# Substitutions in a nanobody modelled against a Rotaria TIR domain

The target was a TIR domain-containing protein from Rotaria, and the starting design was a nanobody of 114 residues. Every structure and binding outcome here was computed from a modelled interface, not measured. Numbering runs sequentially along each chain rather than by an antibody scheme.

Target sequence: MLQQQQQKHVMLSYEWQVQKLVLSIYDYLVEKQVPVWMDIKAGIPSDNLYEGIAEAVENSSCFVCFMTPDYQESDFCKQELQYAKQCNIPIIPLKLEENWSPTSWLGNEL

Starting design: QVQLVESGGGLVQVGGSLRLSCVVSGSVSRLYYMGWYRQAPGKRREMVADIQDQGIAIYAGSVKGRFTISRDNAKKTSYLQMNNVKPEDTGVYYCRLLSYDDYWGQGTQVTVSS

Predicted structure:
Amino acid sequence: MLQQQQQKHVMLSYEWQVQKLVLSIYDYLVEKQVPVWMDIKAGIPSDNLYEGIAEAVENSSCFVCFMTPDYQESDFCKQELQYAKQCNIPIIPLKLEENWSPTSWLGNEL
Amino acid sequence: QVQLVESGGGLVQVGGSLRLSCVVSGSVSRLYYMGWYRQAPGKRREMVADIQDQGIAIYAGSVKGRFTISRDNAKKTSYLQMNNVKPEDTGVYYCRLLSYDDYWGQGTQVTVSS
Repeated sequence: MLQQQQQKHVMLSYEWQVQKLVLSIYDYLVEKQVPVWMDIKAGIPSDNLYEGIAEAVENSSCFVCFMTPDYQESDFCKQELQYAKQCNIPIIPLKLEENWSPTSWLGNEL
Repeated sequence: QVQLVESGGGLVQVGGSLRLSCVVSGSVSRLYYMGWYRQAPGKRREMVADIQDQGIAIYAGSVKGRFTISRDNAKKTSYLQMNNVKPEDTGVYYCRLLSYDDYWGQGTQVTVSS
């Protein structure tokens, strides 16, 4: 019974202001030998972003969103999460602020 | 001082192959992502391939199946193997390193001729 399985990665979706925290989580997951992809924000032209993002989302085993008010305000993060839902990727919401709760589009996705 | 030096660019015939190399020099604590990006005249720089430190790679749809990115962490080097090249692959190819900071090479020209 031979399975041809491609190992899918955990995708880390975040708004750039928490990148240092997300990098520390990335390091932890790599140390535990968990396949992980971190959503790189800098240096990529917006009109070509969809191709790279689409492949990263499609190859995900789960999609971890690091929820902050800035995440909720980001059109880019919204597009990533909505595409992950379209692909039926399991969503793991991580709330990063104690006295804030997601509303609007982000609240509806939970 | 971190520097990225590309090599291997040049002229290649349609359907041919070319291998690009990028060596990272200087003190860098982590090499999280190494990537290749390209820019054709009059166009924006676009992602070609990215590879993270576990060896997981992602490709632009236009190059998937033809190009392969790899890395040698001991040599702080990334490679882009370009096979079955097409005229639309012509452009300046830049290597990228994500450490704690974002670093770019100066670029190497690839020209695909008939």

The nanobody's CDR1 lay against the target helix carrying L23, Y26 and D27. CDR2 followed the target loop from V34 to W37 and reached the helix bearing E55, while CDR3 met target I40 and A42. Framework residues added contacts, including a salt bridge from binder K64 to target E55. Each candidate was made from, and compared with, the best design so far, called the current lead.

1. The first candidate combined Y33L in CDR1 with D53L in CDR2. Binder Y33 had touched target Y26, W37, M38 and I40 and hydrogen-bonded to the M38 backbone, while binder D53 had hydrogen-bonded to target Y26. The pair was predicted to be severely damaging, and no reliable binding geometry emerged. Leucine can make neither side-chain bond, but the two effects could not be separated.

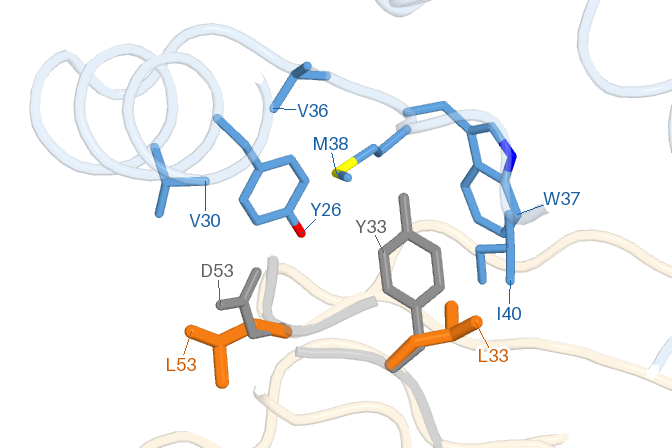
Y33L and D53L overlaid on the earlier pose near target Y26, W37, M38 and I40, with old side chains gray, new ones orange and target residues blue. Each close-up shows one of several predicted models, with close polar atoms joined by dashes; some don't hold up in repeat predictions, and the text doesn't count them.

2. D53Y alone replaced the aspartate bonded to target Y26. A large predicted loss followed, with the nanobody's placement uncertain. The site probably suited a small hydrogen-bond acceptor better than a bulky ring.

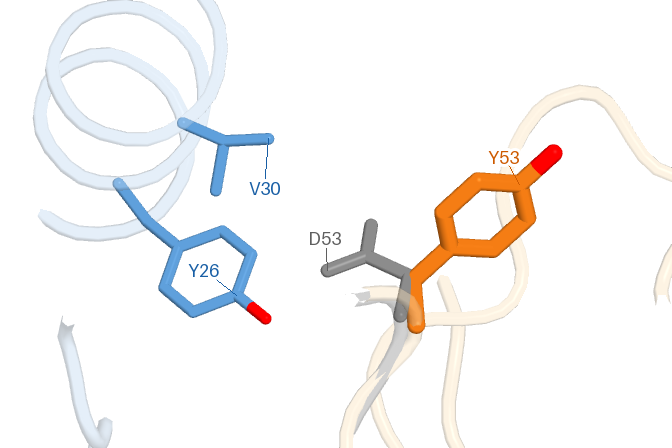
D53Y overlaid on the earlier pose beside target Y26 and V30.

3. D50E lengthened a CDR2 residue resting against target W37, and R96V removed a CDR3 arginine hydrogen-bonded to the backbone of target A42. Together they were predicted to be strongly damaging. Without a dependable model, neither crowding at the tryptophan nor the missing bond could be established as the cause.

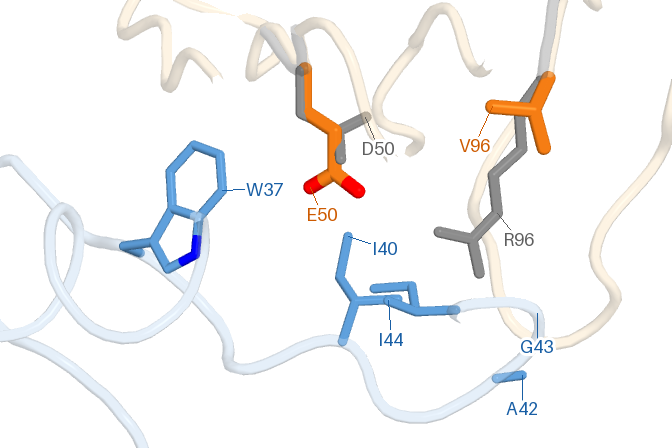
R96V and D50E overlaid on the earlier pose near target W37, I40 and A42.

4. Y33V and R96L changed the binder residues that bonded to the backbones of target M38 and A42. The pair was predicted to be tolerated, leaving the current lead in place. In a shifted pose, V33 touched target I40 and L96 touched target A42. Binder Q52 moved its backbone partner from target V36 to M38, and binder R45 reached target I44, perhaps offsetting contacts lost by binder D50 and I56. Neither original side chain was therefore indispensable.

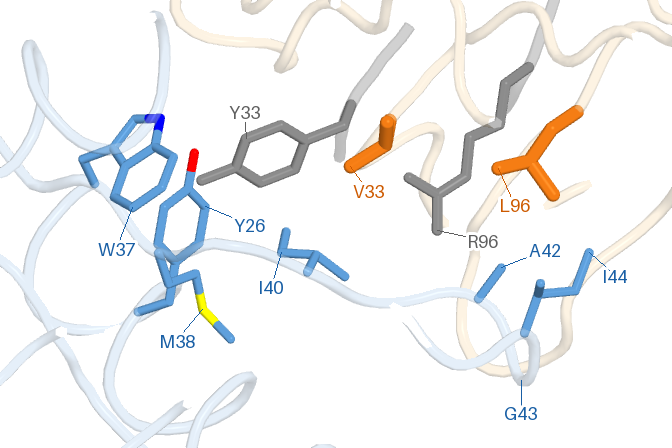
Y33V and R96L near target M38, I40 and A42.

5. D50A shortened the binder residue against target W37, while Y100F removed the hydroxyl from a CDR3 tyrosine that only grazed target L23. The result was a large predicted loss, without a trustworthy pose. These modest original contacts did not explain its size.

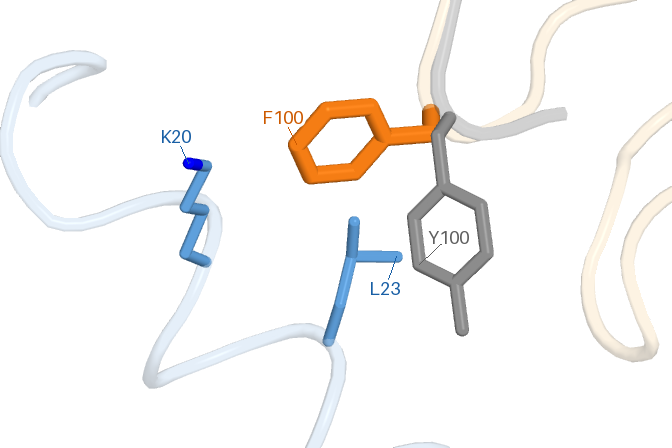
Y100F overlaid on the earlier pose near target K20 and L23.

6. Y33W enlarged the binder ring beside target W37 and M38. It came with Y59I in CDR2, where the main chain had hydrogen-bonded to target E55. This candidate was predicted to be highly damaging and could not be placed reliably. Isoleucine retains the main-chain groups, so altered shape seemed likelier than simple removal of that bond.

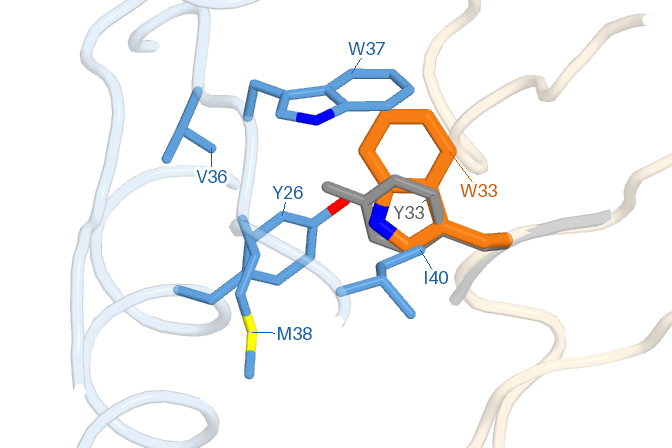
Y33W overlaid on the earlier pose among target Y26, W37, M38 and I40.

7. R30G removed the CDR1 salt bridge to target D27, and Q52E altered the CDR2 glutamine that touched target W37 and bonded to the V36 backbone. A steep predicted loss resulted, with no settled pose. Glycine has no charge, and glutamate cannot donate a hydrogen bond to a backbone carbonyl, so either change could have contributed.

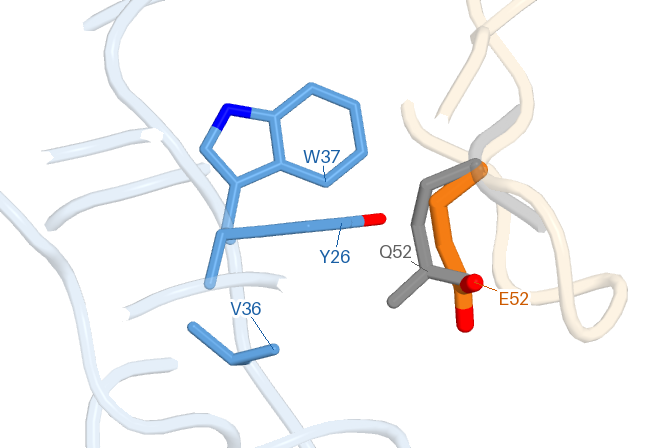
Q52E overlaid on the earlier pose near target Y26, V36 and W37.

8. Y33L, replacing the tyrosine bonded to target M38, was paired with I58P in CDR2, where isoleucine had contacted target W37, G52, E55 and A56. The combination was predicted to be severely damaging, and its geometry remained unresolved. Proline may have distorted the strand, although its effect was not isolated.

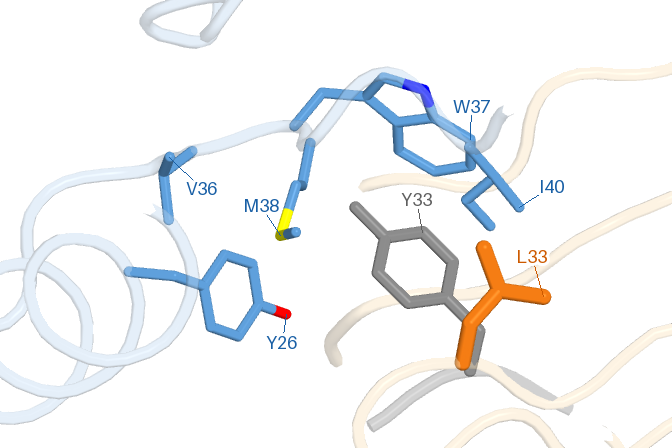
Y33L overlaid on the earlier pose near target Y26, W37, M38 and I40.

9. Q54L replaced a CDR2 glutamine that touched target V30 and hydrogen-bonded to the backbones of V34 and V36. It produced a clear predicted loss and an uncertain pose. Leucine presumably gave up those bonds without supplying enough packing in return.

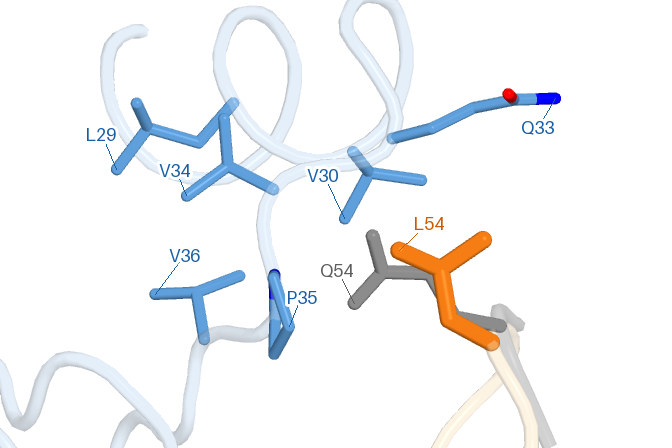
Q54L beside target V30, V34, P35 and V36.

10. Y59H and R96N changed the binder residues hydrogen-bonded to target E55 and the A42 backbone, respectively. They were predicted to be strongly damaging, and no credible pose was obtained. Since R96 had been replaced without penalty in candidate 4, its lost bond was an incomplete explanation.

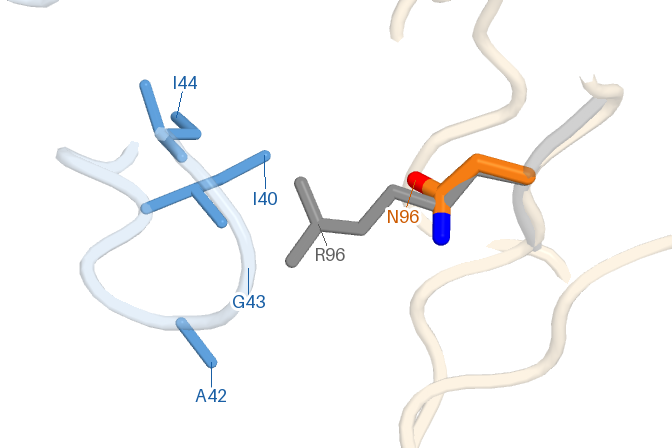
R96N overlaid on the earlier pose near target I40, A42 and I44.

11. Q54F replaced the glutamine bonded to the backbones of target V34 and V36, and I56Y replaced a CDR2 isoleucine touching target P35. The pair was predicted to be advantageous and became the current lead. As the pose shifted, F54 spread across target V30 and Q33 through V36, and Y56 met target H9 and W37. Binder Q52 gained a bond to the target M38 backbone, and the binder D53 backbone gained one to target Y26. Binder Y33 lost its M38 bond and its Y26 and W37 contacts. Broad aromatic packing may have repaid these losses, though neither ring could be credited alone.

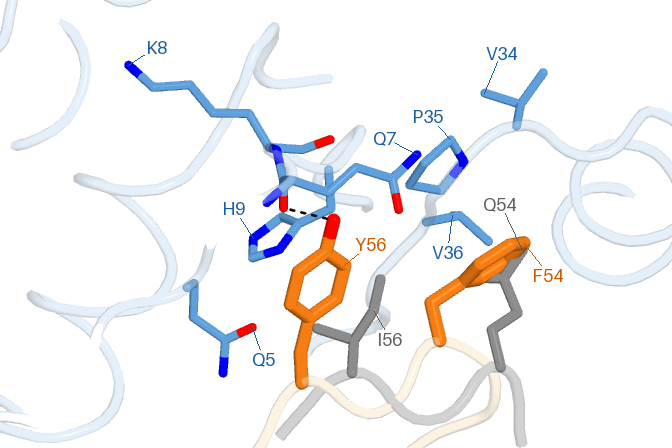
Q54F and I56Y near target H9, V34, P35 and V36.

12. I58D changed the binder isoleucine now resting on target W37 and G52. The predicted loss was large, and the model gave no firm placement. A carboxylate was probably ill-suited to this nonpolar patch, especially near acidic target E55.

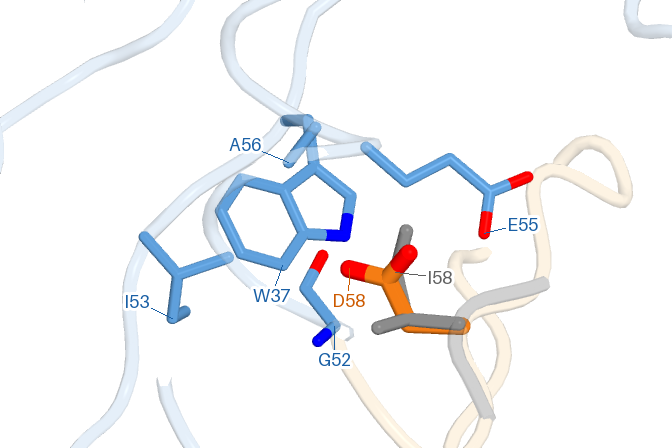
I58D overlaid on the earlier pose near target W37, G52 and E55.

13. Y33W and D50V changed binder residues that now touched target I40 and brushed target W37, respectively. This candidate was predicted to be damaging. Binder W33 reached both target residues, but V50 held no lasting contact. Binder F54 lost target V34 and P35, and the binder D53 backbone lost its bond to target Y26, suggesting that the added contact came at the expense of CDR2's fit.

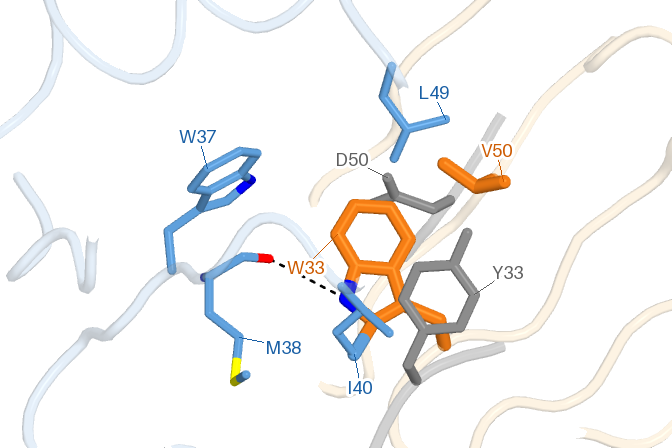
Y33W and D50V near target W37, M38 and I40.

14. G55R altered a CDR2 glycine without consistent target contact, and Y100R replaced a tyrosine just within reach of target K20. A large predicted loss ensued, with no convincing pose. Repulsion from that lysine or strain in the CDR2 turn was possible, but the contacts did not settle the matter.

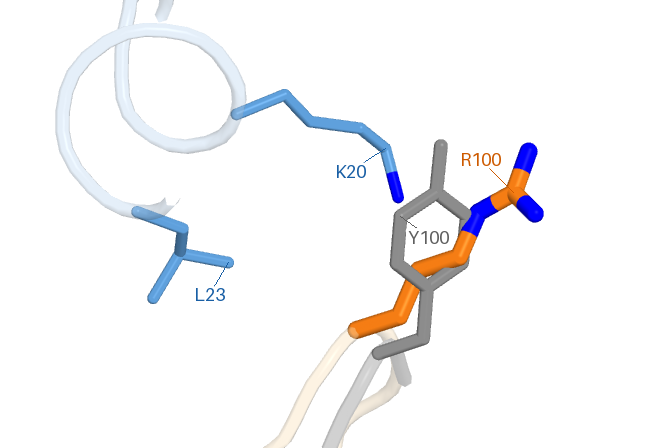
Y100R overlaid on the earlier pose near target K20 and L23.

15. Y56F removed only the hydroxyl from the binder ring against target H9 and W37. It gave a predicted gain and became the current lead. F56 kept both contacts and added target E55, A56 and N59. Without a polar group to accommodate, the ring apparently settled closer to that helix.

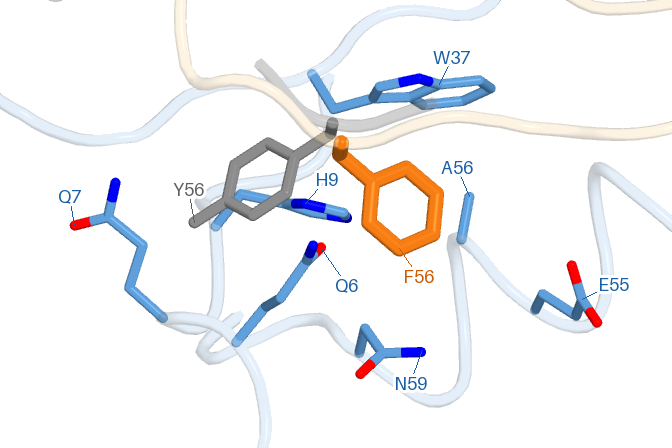
Y56F among target H9, W37, E55, A56 and N59.

16. In CDR3, L98F replaced a leucine touching target I40, and D102I replaced an aspartate in faint contact with target A42. The pair was predicted to be advantageous and was carried forward. F98 met target Q19 and L23, whereas I102 made no persistent contact. Binder Y32 and Y33 gained contact with target M38, and binder Y100 with target L23, although binder R96 lost its packing against target A42. Better coverage of nonpolar surface was a plausible cause, but the substitutions were not tested separately.

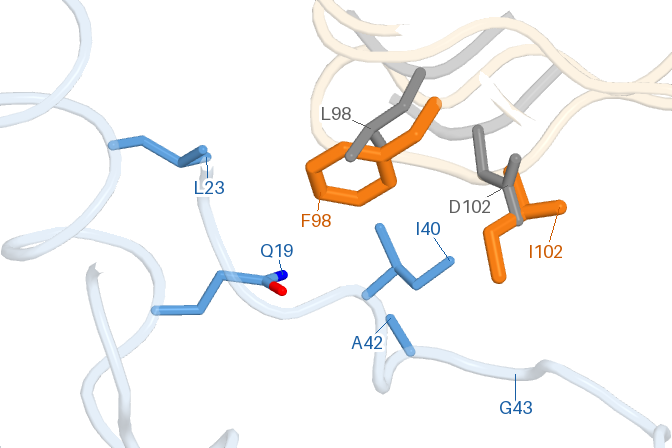
L98F and D102I near target Q19, L23, I40 and A42.

17. Y32Q and Y33L replaced both CDR1 tyrosines. Binder Y32 had touched target L23, Y26, D27 and M38 and hydrogen-bonded to D27, while binder Y33 had touched target M38 and I40. A predicted gain made this the current lead. Q32 retained a bond to target D27 and bonded through its backbone to target Y26, and L33 kept target I40. Binder F98 exchanged target Q19 for I40 and A42, perhaps using the room left by the smaller side chains. Y33L had also appeared in candidates 1 and 8, so its effect evidently had to be judged alongside the accompanying changes.

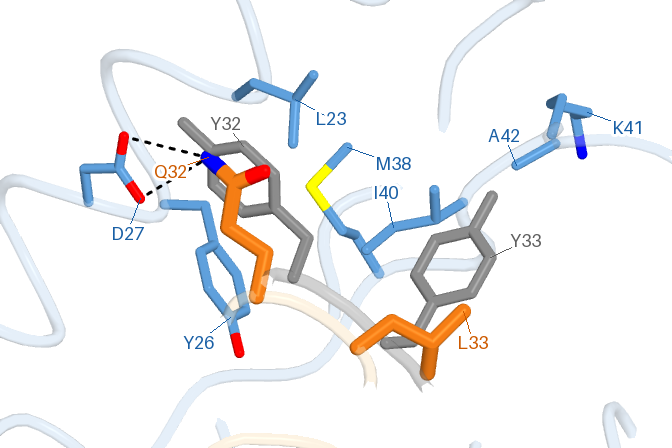
Y32Q and Y33L near target L23, Y26, D27, M38 and I40.

Candidate 17 was the best overall, with a confidently modelled interface and a large predicted gain over the start. It carried Y32Q, Y33L, Q54F, I56F, L98F and D102I.

Final design: QVQLVESGGGLVQVGGSLRLSCVVSGSVSRLQLMGWYRQAPGKRREMVADIQDFGFAIYAGSVKGRFTISRDNAKKTSYLQMNNVKPEDTGVYYCRLFSYDIYWGQGTQVTVSS

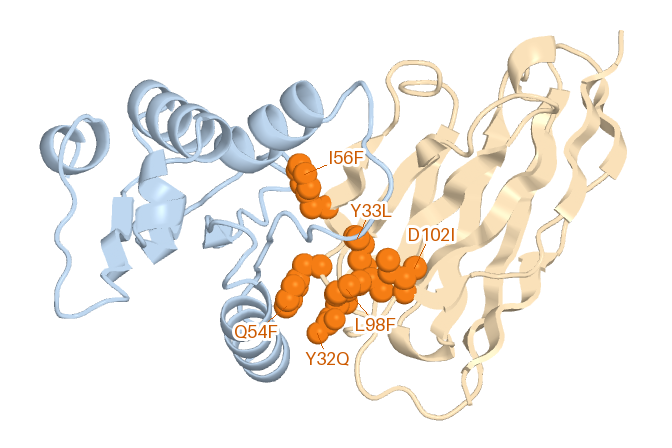
The final complex, with the target pale blue, the binder pale orange and side chains differing from the start shown as orange spheres.

For this target, the predictions favored nonpolar packing bordered by polar contacts. In CDR2, this meant phenylalanine at binder 54 across target V30 to V36, phenylalanine at 56 between target W37 and the E55 helix, and isoleucine at 58 against target W37 and G52. Binder F98 and the smaller L33 covered the target patch formed by L23, I40 and A42. The favored design also kept binder R30 and Q32 facing target D27, binder D53 bonded to target Y26, binder Q52 bonded to the target M38 backbone, and binder K64 paired with target E51 and E55. The clearest substitutions to avoid were tyrosine at binder 53, leucine at 54 and aspartate at 58, each predicted to be damaging alone. Changes at binder 50, 59 and 100, and tryptophan at 33, also accompanied predicted losses, but only in pairs, so the evidence against them was weaker.